# Tuning a helical minibinder against Aeromonas HlyD

The starting design was a 94-residue minibinder that laid two helices across a surface built mostly of strands on the secretion protein HlyD from Aeromonas. All structures and changes in binding described here were computed, not measured.

Target sequence: MKLTLLLLGTLSLTMPALANEMTGHEGHQMNDQTMGAQVMTKGVITKIDQEAGKVGIRHEAIANLGMPPMTMIFKAADPALLAGLKSGDVVEFFAEKRDGALVLVSLSR

Starting binder: SLSEREIEEIEEDLRWLVGSFRSEFEVELKAEGPLSEISEEVFDEIAREIMRRFRFNVKRLLRFKGASERLVERLWRRMKRAAEREVEEIRGLK

Backbone model:
């Protein structure tokens, strides 16, 4: 049906349903050792408070949390994850929601 | 309705977003060259772009935290003024 549209093009509107297959590049799964499929998210560090264990990140969409691209504040599960970070660093990270808070579980540069 | 603790978390998060705004603005300005050599036109163009991004982040954060639209708009006006002060502080360093 939608094909009438051909549309394809560049259709700026549409269809959440329509572009599904393009994302299906076999998934981004790197290997089976990912525990519970920790899909990493890319972001840029905006602020760090090592003592409080908190970090601000301007991040791309976070699939496991249903979050769009935005800047958000995360609490590190282990403050050591924040060691050596500075504003402007490009990182990949995995975060979870725990007890109503956003917790940074892992991070790499 | 938001609890006292939730309101305190929002206030702290908003302070963090203002700090992130300043940091990101400084990074974009440094990419242009020494601050004293950036024209007012380029400075203002960068400030407008970073302000647009800041508005999006503030409103998204507030909605994610469960703030009503009335509270979102009220807090946005306050955060906008805070960000404008940061822009003027940096302009004063040129």
């Amino acid at each position: 049906m939608k094909l009438t549209l051909l549309l394809l093009g560049t259709l700026s509107l549409t269809m959440p349903a329509l572009a599904n297959e393009m994302t299906g590049h076999e998934g981004h799964q790197m290997n089976d050792q990912t525990m519970g499929a920790q899909v990493m998210t890319k972001g840029v560090i905006t602020k760090i408070d090592q003592e409080a264990g908190k970090v601000g990140i301007r991040h791309e969409a976070i699939a496991n949390l249903g979050m769009p691209p935005m800047t958000m504040i995360f609490k590190a599960a282990d403050p050591a994850l924040l060691a050596g970070l500075k504003s402007g660093d490009v990182v990949e990270f995995f975060a979870e929601k725990r007890d109503g808070a956003l917790v940074l579980v892992s991070l790499s540069r | 309705s938001l609890s006292e603790r939730e309101i305190e978390e929002i206030e702290e998060d908003l302070r963090w977003l203002v700090g992130s705004f300043r940091s990101e603005f400084e990074v974009e300005l440094k990419a242009e060259g020494p601050l004293s050599e950036i024209s007012e036109e380029v400075f203002d163009e960068i400030a407008r772009e970073i302000m647009r991004r800041f508005r999006f982040n503030v409103k998204r954060l507030l909605r994610f935290k469960g703030a009503s639209e009335r509270l979102v708009e009220r807090l946005w006006r306050r955060m906008k003024r805070a960000a404008e002060r940061e822009v003027e502080e940096i302009r004063g360093l040129k």

On the binder's first helix, E12 formed a salt bridge with target K54, and W16 spread over a patch including target K47, D49, K54 and I73. Binder D13 and L17 also leaned on target I73, while binder S20, S23 and E24 gathered around target T46. On the second helix, F56, N57, R60 and L61 followed the target from P68 to M72, and binder R53 sat near another positive charge, target R58.

Each candidate carried one substitution and was compared with the template, the best design up to that point.

## Candidate 1: L17M

In the prediction, the L17M variant looked like neither a better nor a worse binder than the template. Leucine rested against target I73, and methionine, also hydrophobic but more flexible, did the same. The template kept leucine.

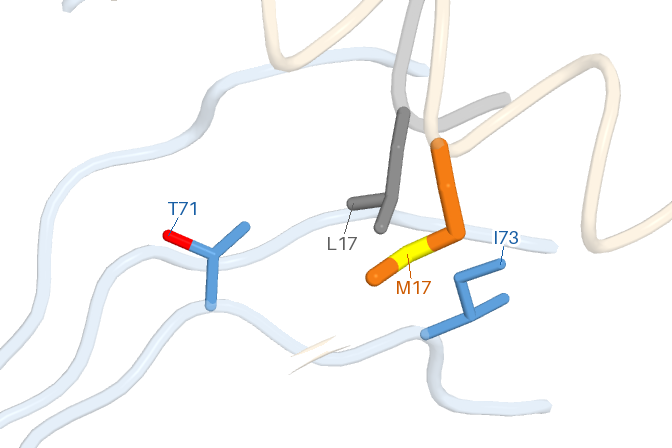
L17M beside target T71 and I73, with the old side chain in gray, the new one in orange and target residues in blue. In every panel, a dashed line is a polar contact in that particular model; the discussion ignores those that don't recur across predictions.

## Candidate 2: V42K

Applied to this binder, V42K was predicted to be neutral for binding. Neither valine nor lysine at this second-helix position engaged the target consistently, so the added charge apparently had no partner there. Valine stayed.

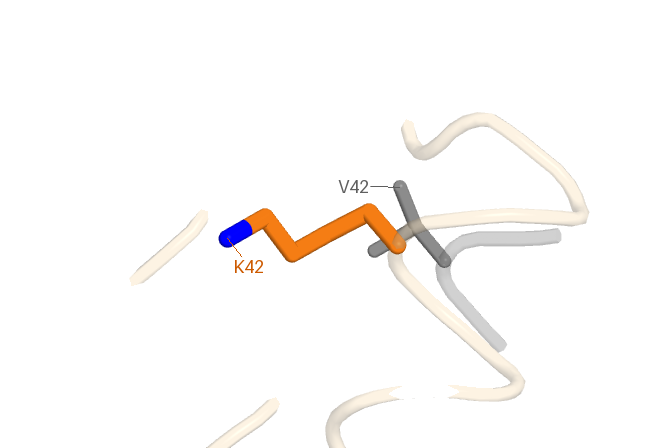
V42K, with no target residue close enough to be drawn.

## Candidate 3: S20K

S20K was worth a look because it impaired predicted binding. Serine had hydrogen-bonded to target T46, whereas the lysine variant could not be placed reliably on the target. A small polar residue probably suited this spot better than a long charged one, and serine was retained.

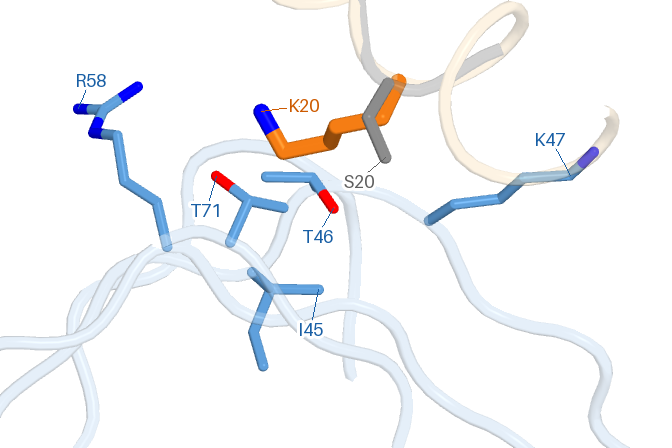
S20K laid onto the template's pose, near target T46, K47, R58 and T71.

## Candidate 4: R55E

In the R55E variant, the modelled bond with the target was about as strong as in the template. The pose shifted, but this second-helix position had no lasting target contact with either charge. The substitution was not kept.

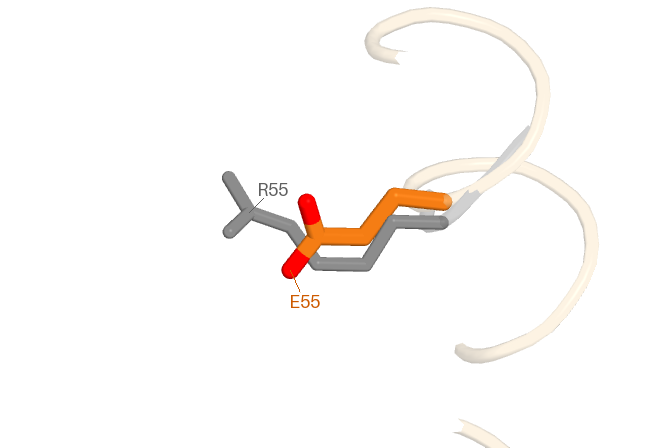
R55E, with no target residue near enough to show.

## Candidate 5: L61M

Consider L61M, which left computed binding about where it was. Both side chains reached from the second helix to target M72, suggesting that either could supply the hydrophobic surface needed there. Leucine remained.

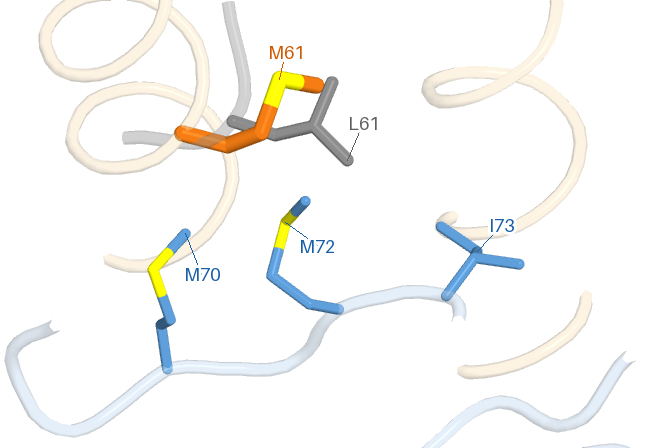
L61M beside target M70, M72 and I73.

## Candidate 6: E28D

The E28D variant looked like a better binder than the template in the prediction. Glutamate at this first-helix position had no regular partner on the target, but aspartate formed a salt bridge with target R58. The charge was unchanged, so the shorter side chain probably held it in a more useful place. D28 was carried forward.

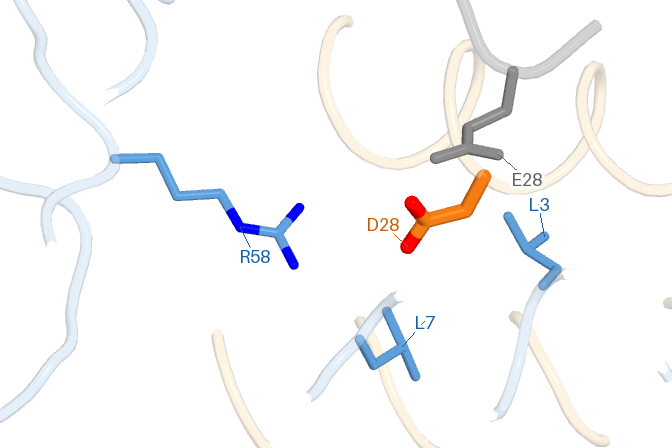
E28D with target L3, L7 and R58.

## Candidate 7: E12Y

Applied to the new template, E12Y was predicted to be detrimental. Tyrosine gave up the salt bridge with target K54, lying against that lysine instead and hydrogen-bonding to target D49. The pose moved, and binder W16 lost touch with target K54. The new contacts apparently could not replace the charge pair, and glutamate stayed.

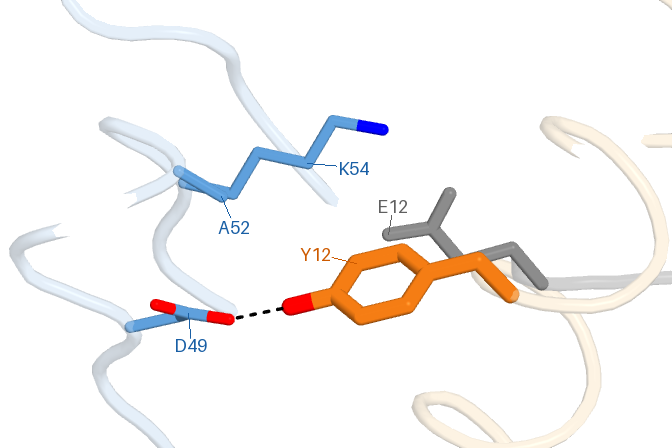
E12Y among target D49, A52 and K54.

## Candidate 8: S23L

S23L deserved a look because it greatly improved predicted binding. Serine had hydrogen-bonded to the backbone of target T46 in the starting design, but only grazed that residue in the current template. Leucine settled against it, plausibly covering the threonine's methyl group with a larger nonpolar surface. L23 joined D28 in the template.

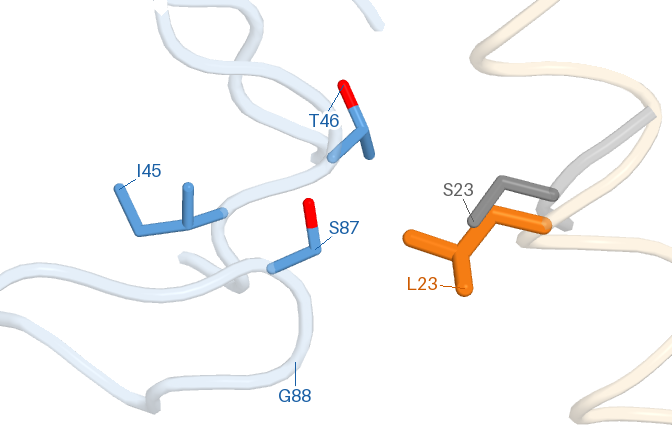
S23L near target I45, T46, S87 and G88.

## Candidate 9: E12Q

In the E12Q variant, the computed hold on the target was weaker than in the template. Glutamine is about the size of glutamate but uncharged, and the salt bridge with target K54 dwindled to a glancing contact. Together with the tyrosine result, this pointed to negative charge as the useful property at position 12. Glutamate was kept.

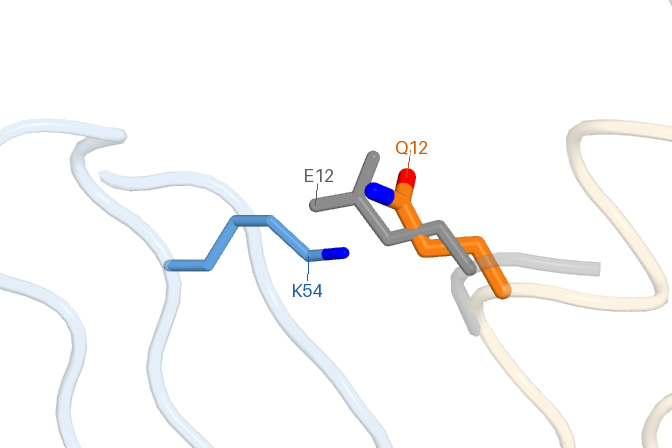
E12Q beside target K54.

## Candidate 10: R53Y

Take R53Y, which made modelled binding far worse. Tyrosine removed the positive charge next to target R58 and made hydrogen bonds and close contacts with target R58, M70 and T71. Elsewhere, however, binder D28 lost its salt bridge with target R58, and binder F64 came away from target A101. Those losses may have outweighed the local gains. Arginine stayed.

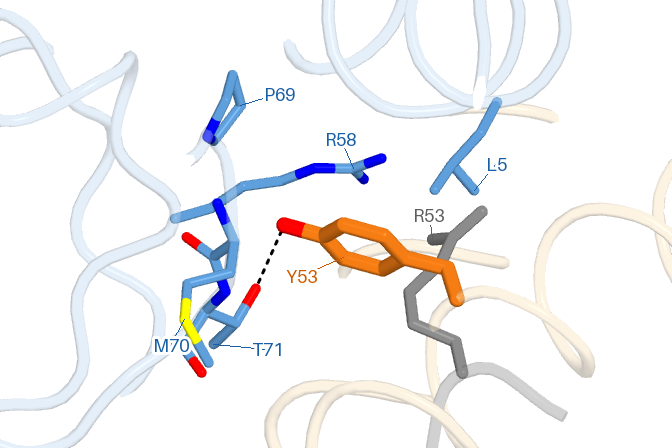
R53Y with target R58, P69, M70 and T71.

## Candidate 11: L61R

As modelled, the L61R variant looked like a far worse binder than the template. Leucine had lain against target M72, but with arginine no dependable bound arrangement emerged. Since methionine had been tolerated, the likely problem was forcing a bulky charged group into a hydrophobic contact. The substitution was dropped.

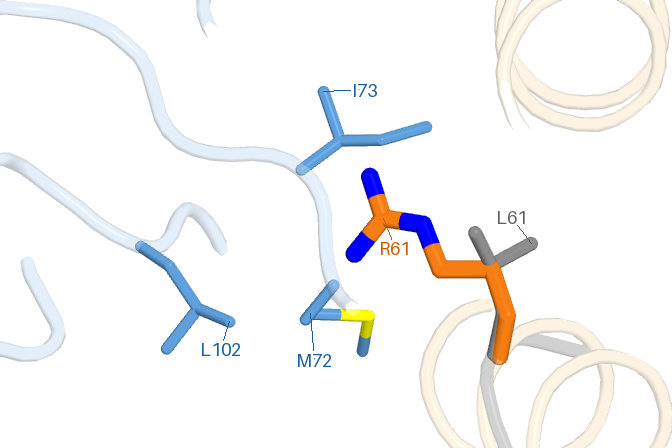
L61R laid onto the template's pose, near target M72, I73 and L102.

## Candidate 12: S20V

In this binder, S20V was predicted to be highly detrimental. Valine touched target T46 and K47 but lacked the hydroxyl for serine's hydrogen bond to that threonine. Although binder R60 gained contact with target P68, binder L23 parted from target T46 and binder D28 lost its salt bridge. As with lysine, the result suggested a need for a small hydrogen-bonding residue, and serine remained.

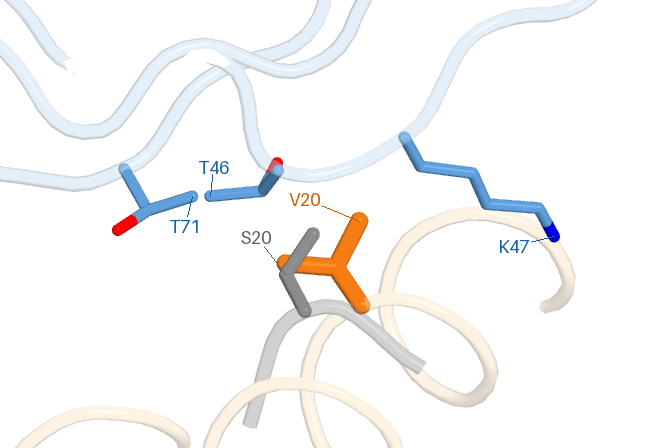
S20V beside target T46, K47 and T71.

## Candidate 13: R53P

R53P was worth a look because it severely impaired predicted binding. Proline removed the like charge near target R58 but found no stable target contact of its own. The binder shifted, and its S20 and L23 lost their hold on target T46. Proline may have distorted the second helix, though tyrosine's poor showing suggested that arginine itself also helped to seat the binder. The template was unchanged.

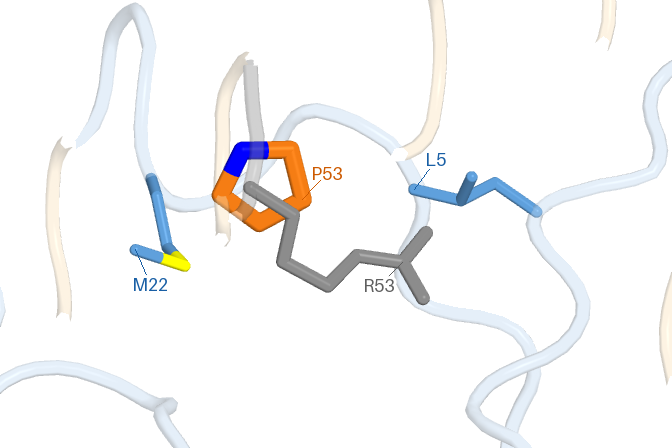
R53P with the old binder laid onto the new pose, near target L5 and M22.

## Candidate 14: A31K

In the A31K variant, the predicted bond with the target was weaker than in the template. Alanine, on the first helix, had only brushed target K2. Lysine made no persistent contact, and binder F64 separated from target A101. The local contacts did not clearly explain the decline. Alanine was retained.

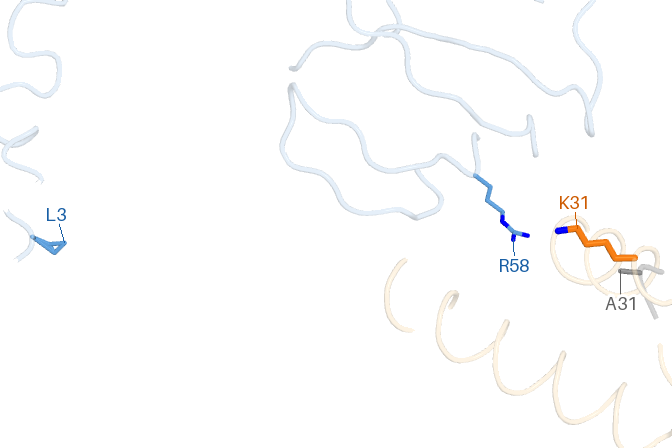
A31K with target L3 and R58.

## Candidate 15: L17M

Consider L17M on the template carrying D28 and L23, where it worsened computed binding. Methionine still met target I73, but binder S20 no longer nestled against target T46. Because the same swap had been neutral earlier, its cost probably depended on the surrounding interface. Leucine stayed.

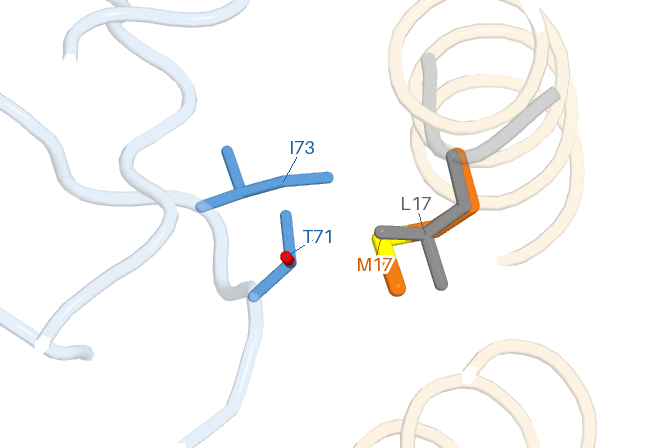
L17M near target T71 and I73.

## Candidate 16: N57M

The N57M variant looked like a much worse binder than the template in the prediction. Asparagine, on the second helix, had sat against target T71 and hydrogen-bonded to its backbone. With methionine, the binder's placement became uncertain. An amide can pair with the exposed backbone of a strand as methionine's side chain cannot, so an anchor was probably lost. Asparagine was kept.

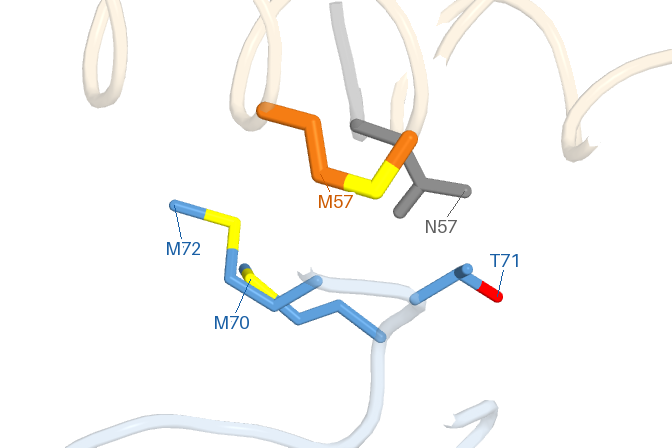
N57M beside target M70, T71 and M72.

## Candidate 17: W16L

Applied to this template, W16L was predicted to be strongly beneficial. Leucine kept tryptophan's contacts with target D49, K54 and I73 while giving up target K47, I48, V55 and G56. Binder E9 gained a salt bridge with target K54 and binder E24 came against target T46, although binder F64 left target M72. The smaller side chain may have let the first helix sit more comfortably, to its neighbors' benefit. L16 was carried forward.

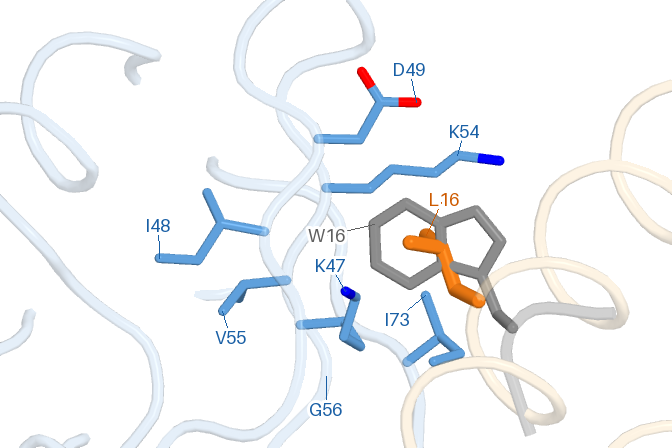
W16L among target K47, I48, D49, K54, V55, G56 and I73.

## Candidate 18: L17M

L17M merited a look beside the new L16 because it hardly moved predicted binding. Leucine now touched target T71 as well as I73, while methionine reached only the latter. Having offered no advantage in any background tried, methionine was left out.

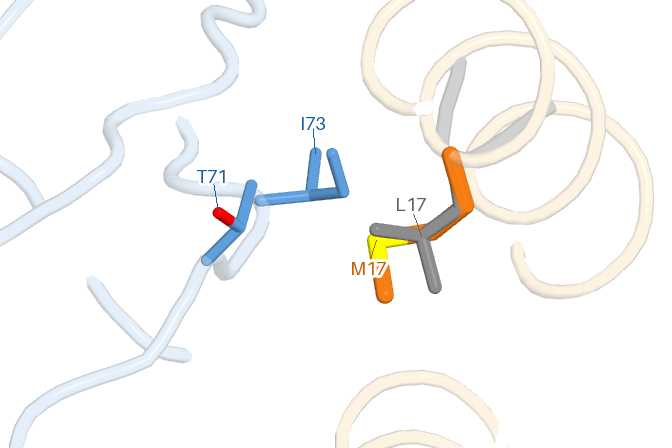
L17M alongside target T71 and I73.

## Candidate 19: I46F

In the I46F variant, modelled binding was about as strong as in the template. Neither isoleucine nor the larger phenylalanine made sustained contact with the target from this second-helix position, which probably explained the indifference. Isoleucine remained.

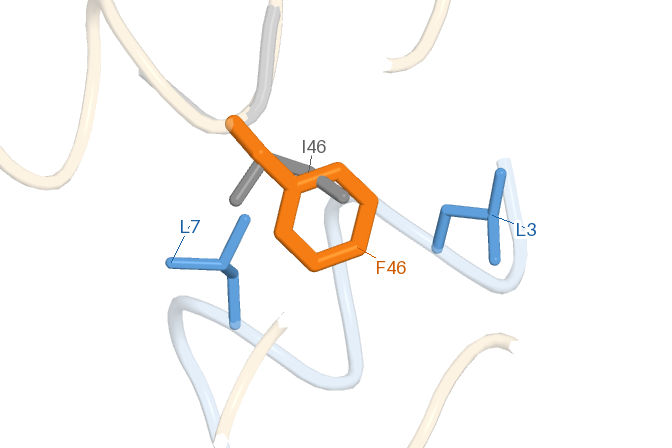
I46F with the old binder laid onto the new pose, near target L3 and L7.

## The final design: W16L, S23L and E28D

The best design combined E28D, S23L and W16L, all on the first helix. It was predicted to bind far better than the starting design, and its interface was modelled with confidence.

Final binder: SLSEREIEEIEEDLRLLVGSFRLEFEVDLKAEGPLSEISEEVFDEIAREIMRRFRFNVKRLLRFKGASERLVERLWRRMKRAAEREVEEIRGLK

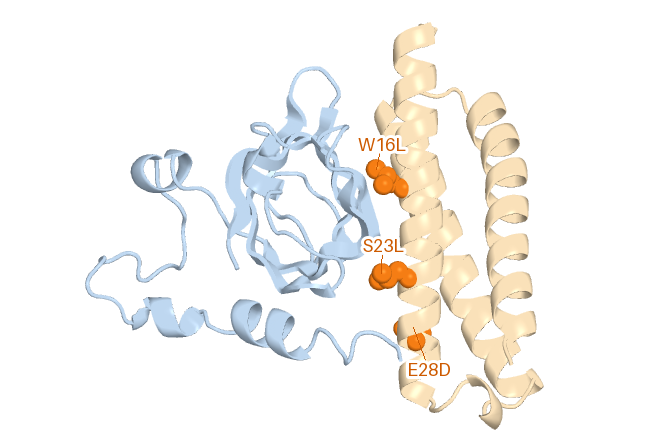
The whole final complex, with the target in pale blue, the binder in pale orange and binder L16, L23 and D28 as orange spheres.

## What this target wants from a binder

Along the first helix, the predictions favored negative charge around target K54, supplied by binder E9, E12 and D13. They favored moderately sized hydrophobic residues at binder positions 16 and 17 over target I73, with leucine well ahead of tryptophan at 16. Target T46 was best served by a small hydrogen-bonding serine at binder position 20 and a leucine at 23. Aspartate was preferred to glutamate at 28, although its salt bridge with target R58 was not among the final contacts.

Along the second helix, the predictions favored N57 for its hydrogen bond to the backbone of target T71, and leucine or methionine at 61 against target M72. Binder F56 and R60 covered target P68 and M70, and binder F64 lay against target K97 and G100 to L102, though no alternatives were tried at those binder positions.

The predictions argued against removing the binder's charge at 12, enlarging S20, replacing the amide at 57 with a hydrophobic group, or adding positive charge at 31 or 61. They also favored keeping binder R53 over tyrosine or proline, despite the like charge nearby. Substitutions at 42, 46 and 55, off the interface, made little difference. Overall, a side chain's fit with the rest of the interface appeared to matter more than how much of the target it touched.